# Improving a nanobody against O-succinylbenzoate--CoA ligase, one trial at a time

One histidine near the C-terminal end of the target draws in three side chains of the starting binder, a tryptophan, a threonine and a tyrosine. The target is a bacterial O-succinylbenzoate--CoA ligase, possibly a single domain of it, and the binder is a nanobody. Every structure and every outcome below is computed, not measured, and may be mistaken.

Target sequence: MATTGDMGYIDEDRYLYLVDRSSSLIITGGVNIYPQEIENELAVHEDIADVAIVGRAHDDLGKIPVAFVMLSDGVSEEGMAEQLTQWLGERIAKFKIPREFHFIDELPRTPTGKLVKRHLPDLEPVTG

Starting nanobody sequence: EVQLVESGGGLVQAGGSLRLSCVASGITLERKLLAWYRQPPGNERDWVATIGKDLTNYADSVKGRFTVSRDNAKNTLYLQMNSLEPEDTATYYCWDYGNRIWGQGTLVTVSS

The two are predicted to dock like this:
Amino acid sequence: MATTGDMGYIDEDRYLYLVDRSSSLIITGGVNIYPQEIENELAVHEDIADVAIVGRAHDDLGKIPVAFVMLSDGVSEEGMAEQLTQWLGERIAKFKIPREFHFIDELPRTPTGKLVKRHLPDLEPVTG
Amino acid sequence: EVQLVESGGGLVQAGGSLRLSCVASGITLERKLLAWYRQPPGNERDWVATIGKDLTNYADSVKGRFTVSRDNAKNTLYLQMNSLEPEDTATYYCWDYGNRIWGQGTLVTVSS
């Protein structure tokens, strides 16, 4: 911990958020994918109000990145998955682009406002 | 004013079933992201289940025994609890993620 006056305390909610972020690493085909990298890129998109990247089980790859996206007020989800895929393609490696986009009206936050990814609606395994 | 009111708690023997209700006023529950939490005696509130527009999720400890559902016509969230165990004893709360409000809770006691 730094000893400057501004570093006299750390918000426990922010500390727990940072620890949870690092533990949510997604390994896709042996490649490390950090949800925060993708979340940070999507967070600057004007049509996105909030986002969470999680891993979904995949028979061949282990896990794949998928996005739960809360769109800004008045924005339609029609065509948005393709638009976001193209937008991210200009900003991150193609392998890291979420394989699925799930549009959701709200993201699960604790009473203190922290996003809790494990509370997100469950995705059924990819099967035939 | 948004309010959530839980009911349906009570005393039940292990292996029994119980259905909890959470009636909302001031908001429409359709499509909302909602959850059930529970607070065992002397412990913190634990997440139990989430229901969104189309999908649900459950804590590992209740998966296969509990079912969360919503009746839009009655503006009510339900938790069907089957195969109850003494460790399910807790005060159960409904939670509205969007408005960040809790209900008042309903007590479930499971005896062996």
């Amino acid at each position: 911990m730094a000893t400057t006056g501004d570093m006299g305390y750390i918000d426990e909610d922010r500390y727990l958020y940072l620890v949870d972020r690092s533990s949510s690493l997604i390994i896709t085909g042996g490649v490390n994918i950090y949800p925060q990298e993708i979340e940070n890129e999507l967070a600057v998109h004007e049509d996105i109000a909030d986002v969470a990247i999680v891993g979904r089980a995949h028979d061949d790859l282990g896990k794949i990145p998928v996005a739960f996206v809360m769109l800004s007020d008045g924005v339609s989800e029609e065509g948005m998955a393709e638009q976001l895929t193209q937008w991210l393609g200009e900003r991150i490696a193609k392998f890291k682009i979420p394989r699925e986009f799930h549009f959701i009206d709200e993201l699960p936050r604790t009473p203190t406002g922290k996003l809790v990814k494990r509370h997100l609606p469950d995705l059924e395994p990819v099967t035939g | 004013e948004v309010q959530l009111v839980e009911s349906g708690g009570g005393l039940v023997q292990a292996g029994g079933s119980l259905r909890l209700s959470c009636v909302a006023s001031g908001i429409t529950l359709e499509r909302k992201l909602l959850a059930w939490y529970r607070q065992p005696p002397g412990n913190e509130r634990d997440w139990v289940a989430t229901i969104g527009k189309d999908l649900t999720n459950y804590a590992d400890s209740v998966k296969g025994r509990f079912t969360v559902s919503r009746d839009n016509a009655k503006n009510t969230l339900y938790l069907q609890m089957n195969s109850l165990e003494p460790e399910d004893t807790a005060t159960y709360y409904c939670w509205d993620y969007g408005n960040r409000i809790w209900g008042q809770g309903t007590l479930v006691t499971v005896s062996s």

Numbering simply counts along each chain as shown, not by an antibody scheme. The histidine is the target's H119. In the starting model, the binder's W47 packs against it, T50 hydrogen-bonds to its backbone, and Y97 hydrogen-bonds to it while packing on the target's P108 and R109. On one side lies an acidic stretch of the target, where the binder's R31 and K32 form salt bridges with D105 and E106. On the other lies a greasy, proline-rich surface that includes the target's P121, touched by the binder's L33, L55 and N57. Each trial changes one or two binder residues in the incumbent, the best design so far, and the result is compared with that incumbent.

Trial 1 makes the substitution L55S. With L55S, the predicted affinity of the binder for the target falls. Position 55 sits in CDR2, where the incumbent's leucine packs on the target's P121. The model gives no reliable placement for the serine. A likely reason for the drop is that serine is smaller and more polar, so it offers the proline little greasy surface. L55 stays.

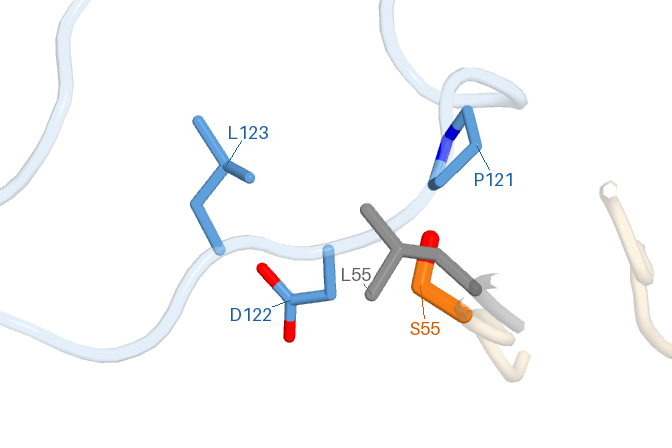
Close-up of L55S, with the old side chain in gray, the new one in orange and the target's P121, D122 and L123 in blue. Throughout, dashed lines are the polar contacts of just the one model drawn; a bond that most other predictions lack is treated as absent in the text.

Trial 2 makes the substitution T50L. With T50L in place, the binder is predicted to underperform the incumbent. T50 is a CDR2 residue whose side chain hydrogen-bonds to the backbone of the target's H119. Leucine has a greasy side chain that cannot hydrogen-bond, so the loss of that bond probably contributes. The variant's own contacts cannot be read with confidence. T50 stays.

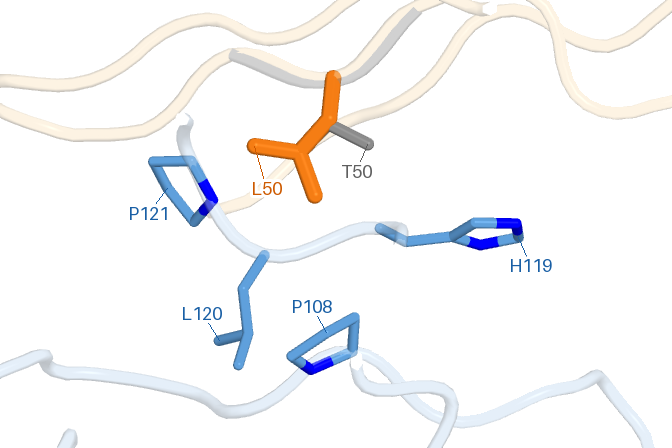
Close-up of T50L, laid onto the earlier design's pose, near the target's P108, H119, L120 and P121.

Trial 3 makes the substitution K32Q. Upon K32Q, the complex with the target is predicted to form less readily. K32, in CDR1, forms a salt bridge with the target's E106. Glutamine is polar but uncharged, so it cannot replace that salt bridge, which plausibly accounts for the result. Where the glutamine settles is uncertain in the model. K32 stays.

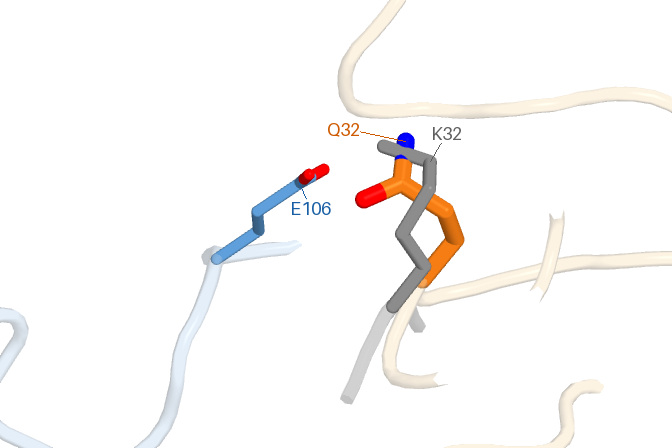
Close-up of K32Q beside the target's E106.

Trial 4 combines the substitutions K53N and D54G. Following them, this binder is predicted to bind the target about as strongly as before. Both positions lie in CDR2, and neither has a steady contact with the target before or after the change. That fits the flat outcome, since a lysine and an aspartate that do little at the interface leave little to lose. With no gain to keep, the incumbent is unchanged.

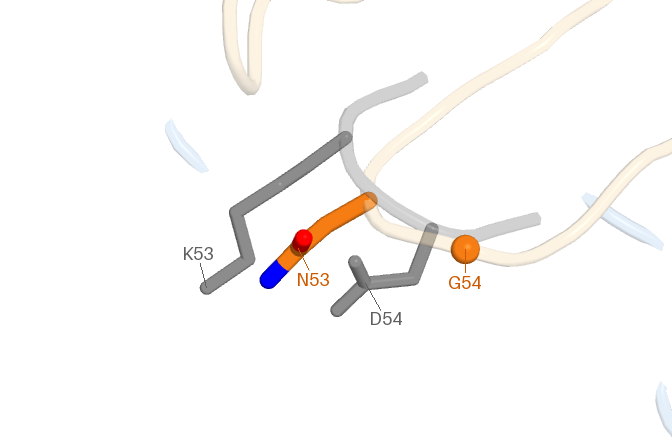
Close-up of K53N and D54G, with no target residue close enough to be drawn.

Trial 5 combines the substitutions N57S and Y97F. With both, the predicted affinity of the binder for the target falls. In CDR2, the side chain of N57 hydrogen-bonds to the backbone of the target's R118 and L120 and packs on P121 and D122. In CDR3, Y97 packs on the target's P108 and R109 and hydrogen-bonds to H119. Phenylalanine keeps the ring but lacks tyrosine's hydroxyl, and serine is shorter than asparagine, so either change could cost hydrogen bonds. The trial cannot say which matters more, and the new contacts are not resolved. Both original residues stay.

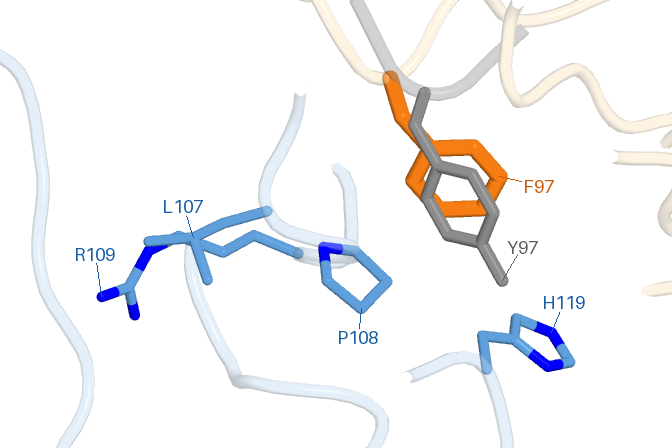
Close-up of Y97F near the target's L107, P108, R109 and H119.

Trial 6 combines the substitutions L33M and Y97H. With both in place, the binder is predicted to underperform the incumbent. L33, in CDR1, packs on the target's E106, L107, P108 and P121, and its backbone hydrogen-bonds to E106. Y97 holds the contacts with P108, R109 and H119 already described. Histidine has a smaller, more polar ring than tyrosine, which may weaken the packing, but the methionine could equally be at fault. No dependable placement is available for either. L33 and Y97 stay.

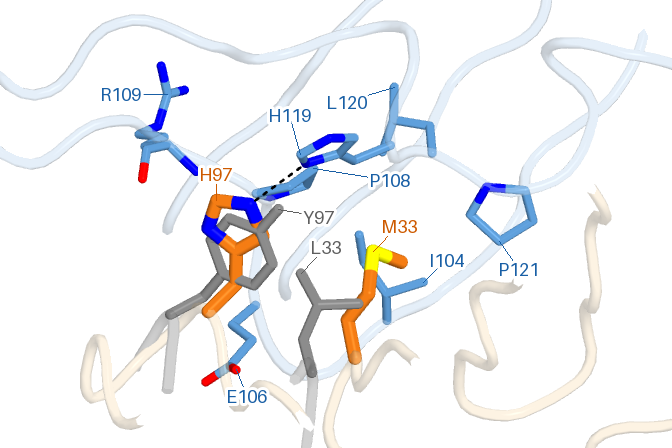
Close-up of L33M and Y97H near the target's I104, E106, P108, R109, H119, L120 and P121.

Trial 7 combines the substitutions K32L and L55H. Upon this pair, the complex with the target is predicted to form less readily. K32 supplies the salt bridge to the target's E106, and L55 packs on its P121. Leucine carries no charge to answer the glutamate, and histidine is more polar than the leucine it replaces, so both contacts are plausibly weakened. Their shares cannot be separated, and the model leaves both new side chains unsettled. The incumbent stands.

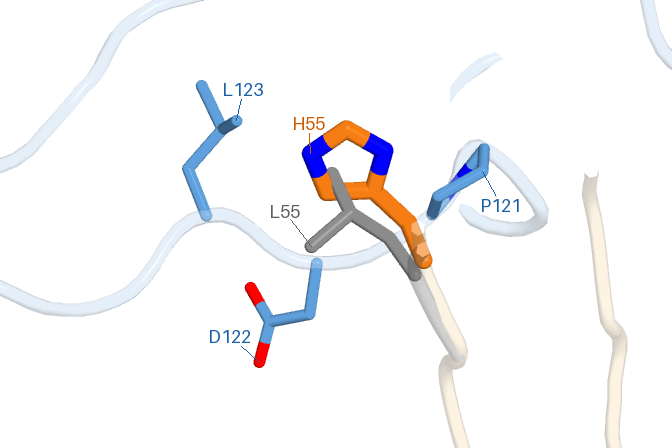
Close-up of L55H, laid onto the earlier design's pose, near the target's P121, D122 and L123.

Trial 8 combines the substitutions L33N and R100S. Following them, this binder is predicted to bind the target more weakly. L33 rests on the target's greasy patch around L107, P108 and P121, while R100, in CDR3, only grazes R109 and G113. Asparagine is polar and suits such a patch poorly, which is a reasonable suspicion rather than a proof, because the arginine changes too. The variant's contacts remain unclear. Neither substitution is carried forward.

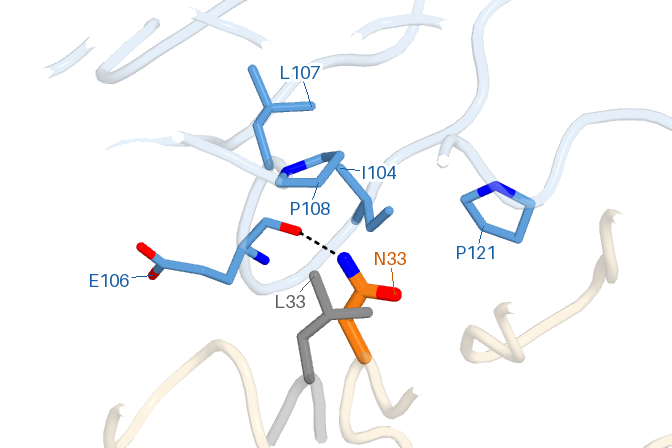
Close-up of L33N near the target's I104, E106, L107, P108 and P121.

Trial 9 combines the substitutions T50A and G98S. With both, the predicted affinity of the binder for the target falls. The side chain of T50 hydrogen-bonds to the backbone of the target's H119, and G98, in CDR3, has only a faint contact with E106. Alanine has no group that can make the threonine's hydrogen bond, a likely part of the cost, though the added serine may contribute. The model does not place either new residue firmly. T50 and G98 stay.

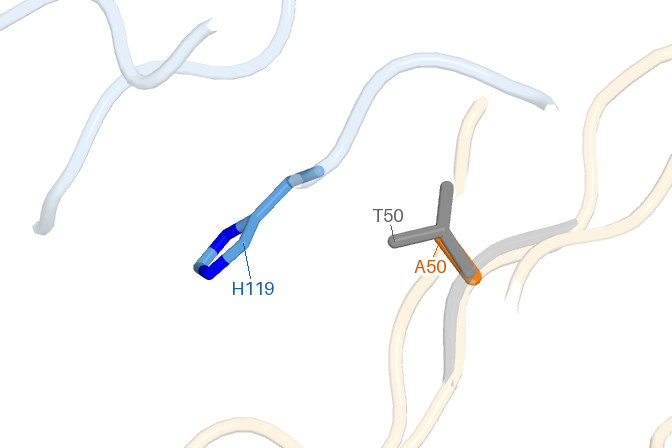
Close-up of T50A, laid onto the earlier design's pose, beside the target's H119.

Trial 10 makes the substitution K32Y. With K32Y in place, the binder is predicted to underperform the incumbent. The lysine's salt bridge with the target's E106 is again what is at stake. Tyrosine brings a large aromatic ring but no positive charge, and that missing charge is the simplest explanation. No trustworthy contacts can be given for the tyrosine. K32 stays.

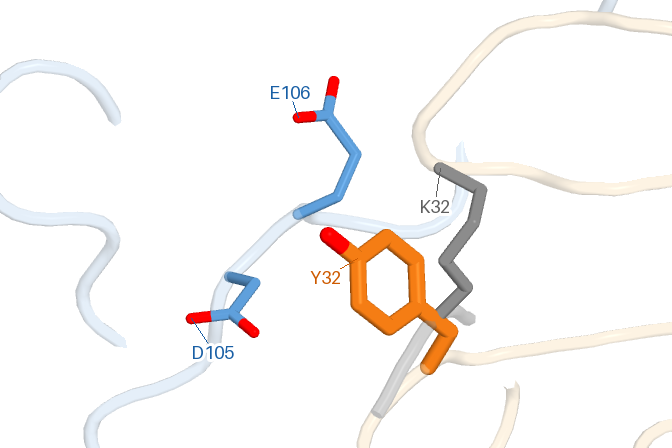
Close-up of K32Y near the target's D105 and E106.

Trial 11 combines the substitutions L55F and T56D. Upon this pair, the complex with the target is predicted to form more readily. F55 still packs on the target's P121, as L55 did. At the neighboring CDR2 position, the backbone hydrogen bond between T56 and the target's D122 is no longer seen with D56. Elsewhere, L33 and N57 lose their packing on P121, and T50 loses its bond to H119. These contacts do not explain the gain, nor does the trial show which substitution brings it. Both F55 and D56 are carried forward in the new incumbent.

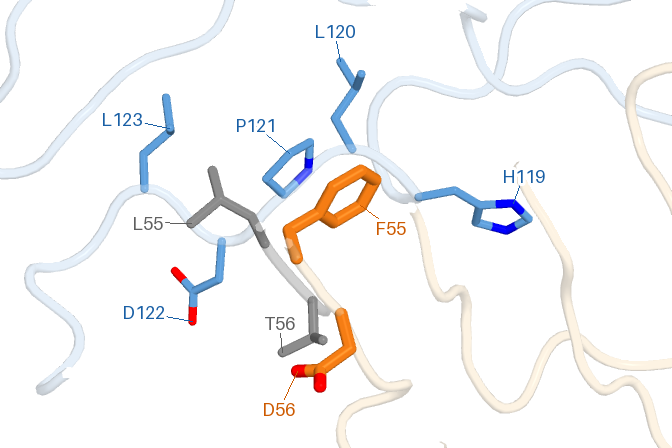
Close-up of L55F and T56D near the target's H119, L120, P121, D122 and L123.

Trial 12 makes the substitution G52W. Following G52W, this binder is predicted to bind the target much more strongly. The CDR2 glycine has no steady contact, whereas W52 packs on the target's F68, H102, I104 and P121. The binder also shifts its pose. T50 regains its bond to the backbone of H119, F55 adds packing on L123, and D56 forms a backbone hydrogen bond with D122, while R31 loses its salt bridge with D105 and W95 its packing on P111. A large aromatic side chain covering a greasy surface probably drives much of the gain. W52 is carried forward.

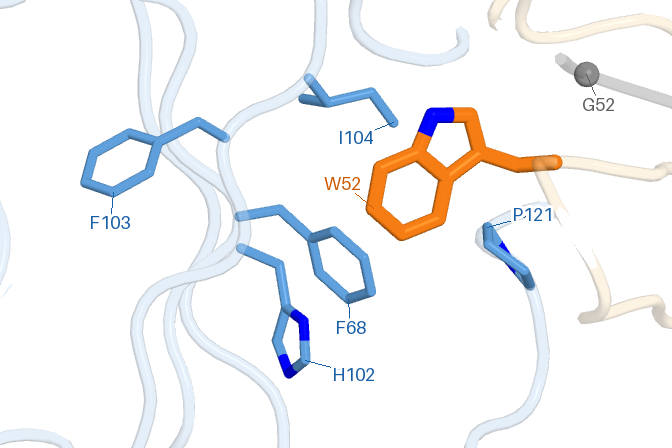
Close-up of G52W near the target's F68, H102, F103, I104 and P121.

Trial 13 combines the substitutions K32G and W52Y. With both, the predicted affinity of the binder for the target falls sharply. In this incumbent, K32 has only a slight contact with the target's D105 and E106, while W52 covers F68, H102, I104 and P121. Tyrosine is aromatic but smaller than tryptophan, and glycine has no side chain to carry a charge, so both may cost something. Their effects are not separated, and the new pose is too uncertain to read. K32 and W52 stay.

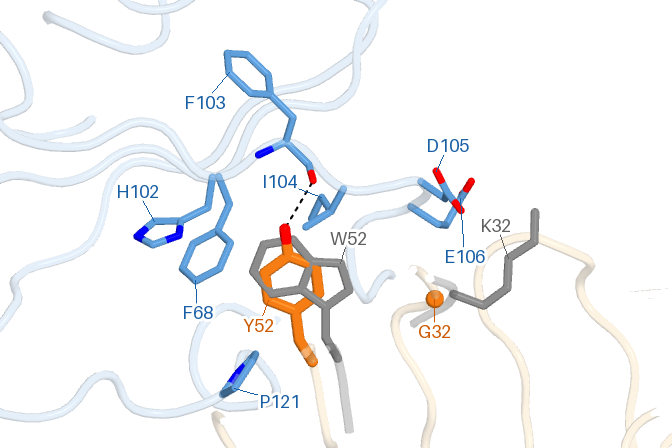
Close-up of W52Y and K32G near the target's F68, H102, F103, I104, D105, E106 and P121.

Trial 14 makes the substitution L33A. With L33A in place, the binder is predicted to underperform the incumbent by a wide margin. The backbone hydrogen bond to the target's E106 survives, as does packing on that residue, but contact with L107 and P108 disappears. K32 gains a salt bridge with E106, and W52 now reaches P108 and L120. Against that, W52 leaves F68, T50 loses its bond to H119, and W47 loses its packing on R118. Alanine is probably too small to fill leucine's place. L33 stays.

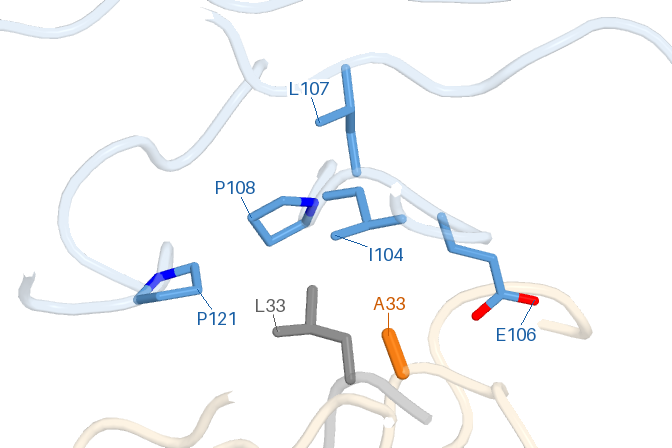
Close-up of L33A near the target's I104, E106, L107, P108 and P121.

Trial 15 combines the substitutions L33F and F55H. Upon this pair, the complex with the target is predicted to form less readily. F33 packs on the target's I104, P108 and P121, but the backbone hydrogen bond to E106 and the packing on E106 and L107 are gone. H55 keeps L123 and loses P121. R100 gains a salt bridge with E106, and the like-charged D96 no longer sits close to that glutamate, yet the forecast is still poorer. The lost contacts may outweigh the new ones, with no way to divide the blame. L33 and F55 stay.

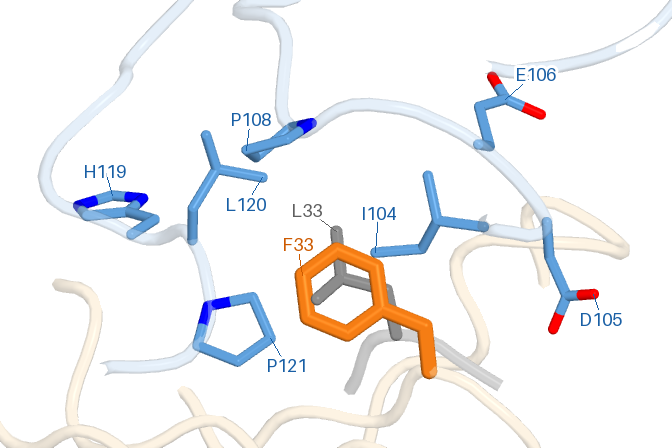
Close-up of L33F near the target's I104, D105, E106, P108, H119, L120 and P121.

Trial 16 combines the substitutions F55L and R100F. Following them, this binder is predicted to bind the target more strongly. L55 packs on the target's P121 but gives up L123. R100 has no steady contact beforehand, and F100 packs on P111. R31 and K32 also regain salt bridges with D105 and E106, while W47 loses R118. The new aromatic contact with a proline and the restored charge pairs plausibly help, though the pair is not tested separately. L55 and F100 are both carried forward.

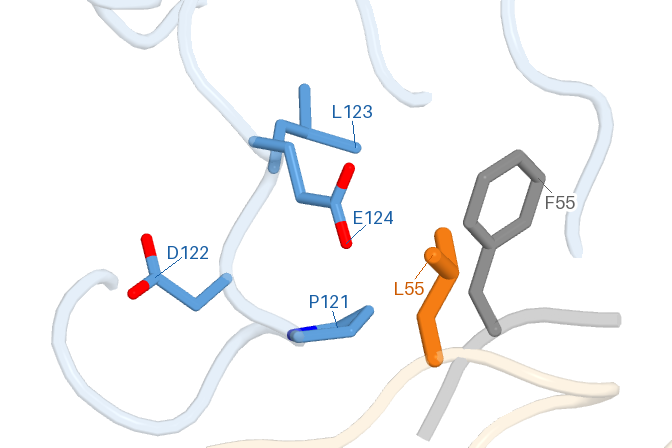
Close-up of F55L near the target's P121, D122, L123 and E124.

Trial 17 combines the substitutions R31E and D56N. With both, the predicted affinity of the binder for the target falls sharply. R31 forms salt bridges with the target's E77 and D105, but E31 has only a marginal contact with D105. K32 also loses its salt bridge with E106, though L33 gains packing on P121. N56 keeps the backbone hydrogen bond to D122. Placing a negative charge near acidic residues is the likeliest problem, though a part for D56N cannot be excluded. R31 and D56 stay.

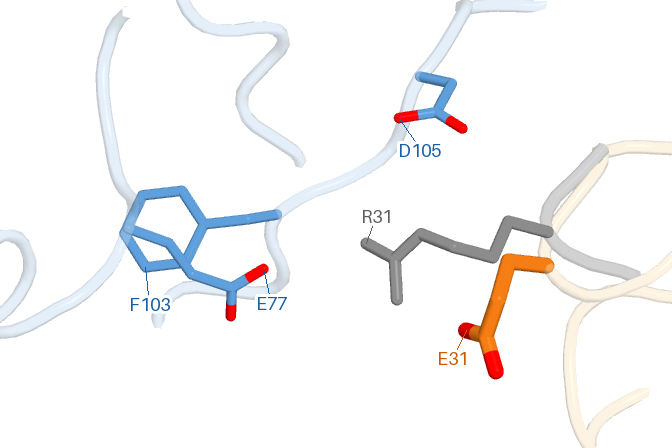
Close-up of R31E near the target's E77, F103 and D105.

Trial 18 combines the substitutions K53N and Y97V. With both in place, the binder is predicted to underperform the incumbent by a wide margin. K53 makes only a glancing contact with the target's F103, whereas Y97 packs on P108 and hydrogen-bonds to H119. Valine has neither an aromatic ring nor a group to make that bond, so the tyrosine's loss is the more plausible cause, although the trial does not isolate it. The variant's contacts are not reliably modelled. K53 and Y97 stay.

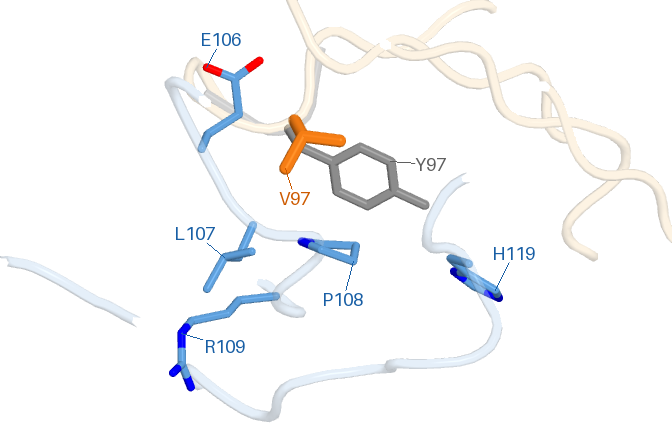
Close-up of Y97V, laid onto the earlier design's pose, near the target's E106, L107, P108, R109 and H119.

The best design overall is therefore the incumbent set in Trial 16. It differs from the starting nanobody by G52W, T56D and R100F, since position 55 has returned to leucine. It is predicted to bind far more strongly than the start, and its interface is modelled with confidence.

Final nanobody sequence: EVQLVESGGGLVQAGGSLRLSCVASGITLERKLLAWYRQPPGNERDWVATIWKDLDNYADSVKGRFTVSRDNAKNTLYLQMNSLEPEDTATYYCWDYGNFIWGQGTLVTVSS

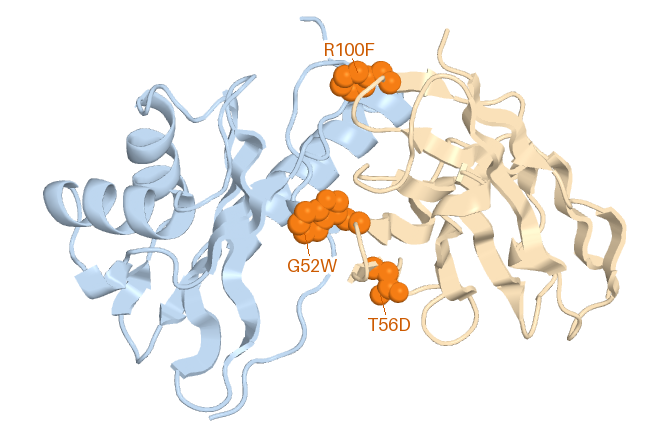
The whole final complex, with the target in pale blue, the binder in pale orange and the side chains that differ from the start as orange spheres.

What does this target want from a binder? First, the predictions favor positive charge facing its acidic stretch. R31 pairs with E77 and D105, and K32 with E106. Neutral glutamine and tyrosine each do worse at position 32 when tried alone, and a glutamate at position 31 is part of a steep predicted loss. Extra negative charge is best avoided here.

Second, they favor well-sized greasy side chains against the surface formed by F68, I104, L107, P108 and P121. Tryptophan at position 52 gives the clearest gain, and the one attempt to shrink it, made alongside K32G, fares far worse. Leucine is the best choice tried at position 33: alanine alone is much poorer, and methionine, asparagine and phenylalanine all appear in losing pairs. Position 55 accepts leucine or phenylalanine, while serine alone is worse and histidine appears only in losing pairs. At position 100, phenylalanine arrives with a gain and serine with a loss, but neither is tested alone.

Third, they favor keeping the hydrogen bonds around H119. T50 is worth preserving, since leucine alone is worse and alanine loses in a pair. At position 97, phenylalanine, histidine and valine all come with losses, always beside another change, so tyrosine remains the safest choice. N57 deserves similar caution on thinner evidence. The role of D56 is still open, because it was never tested alone.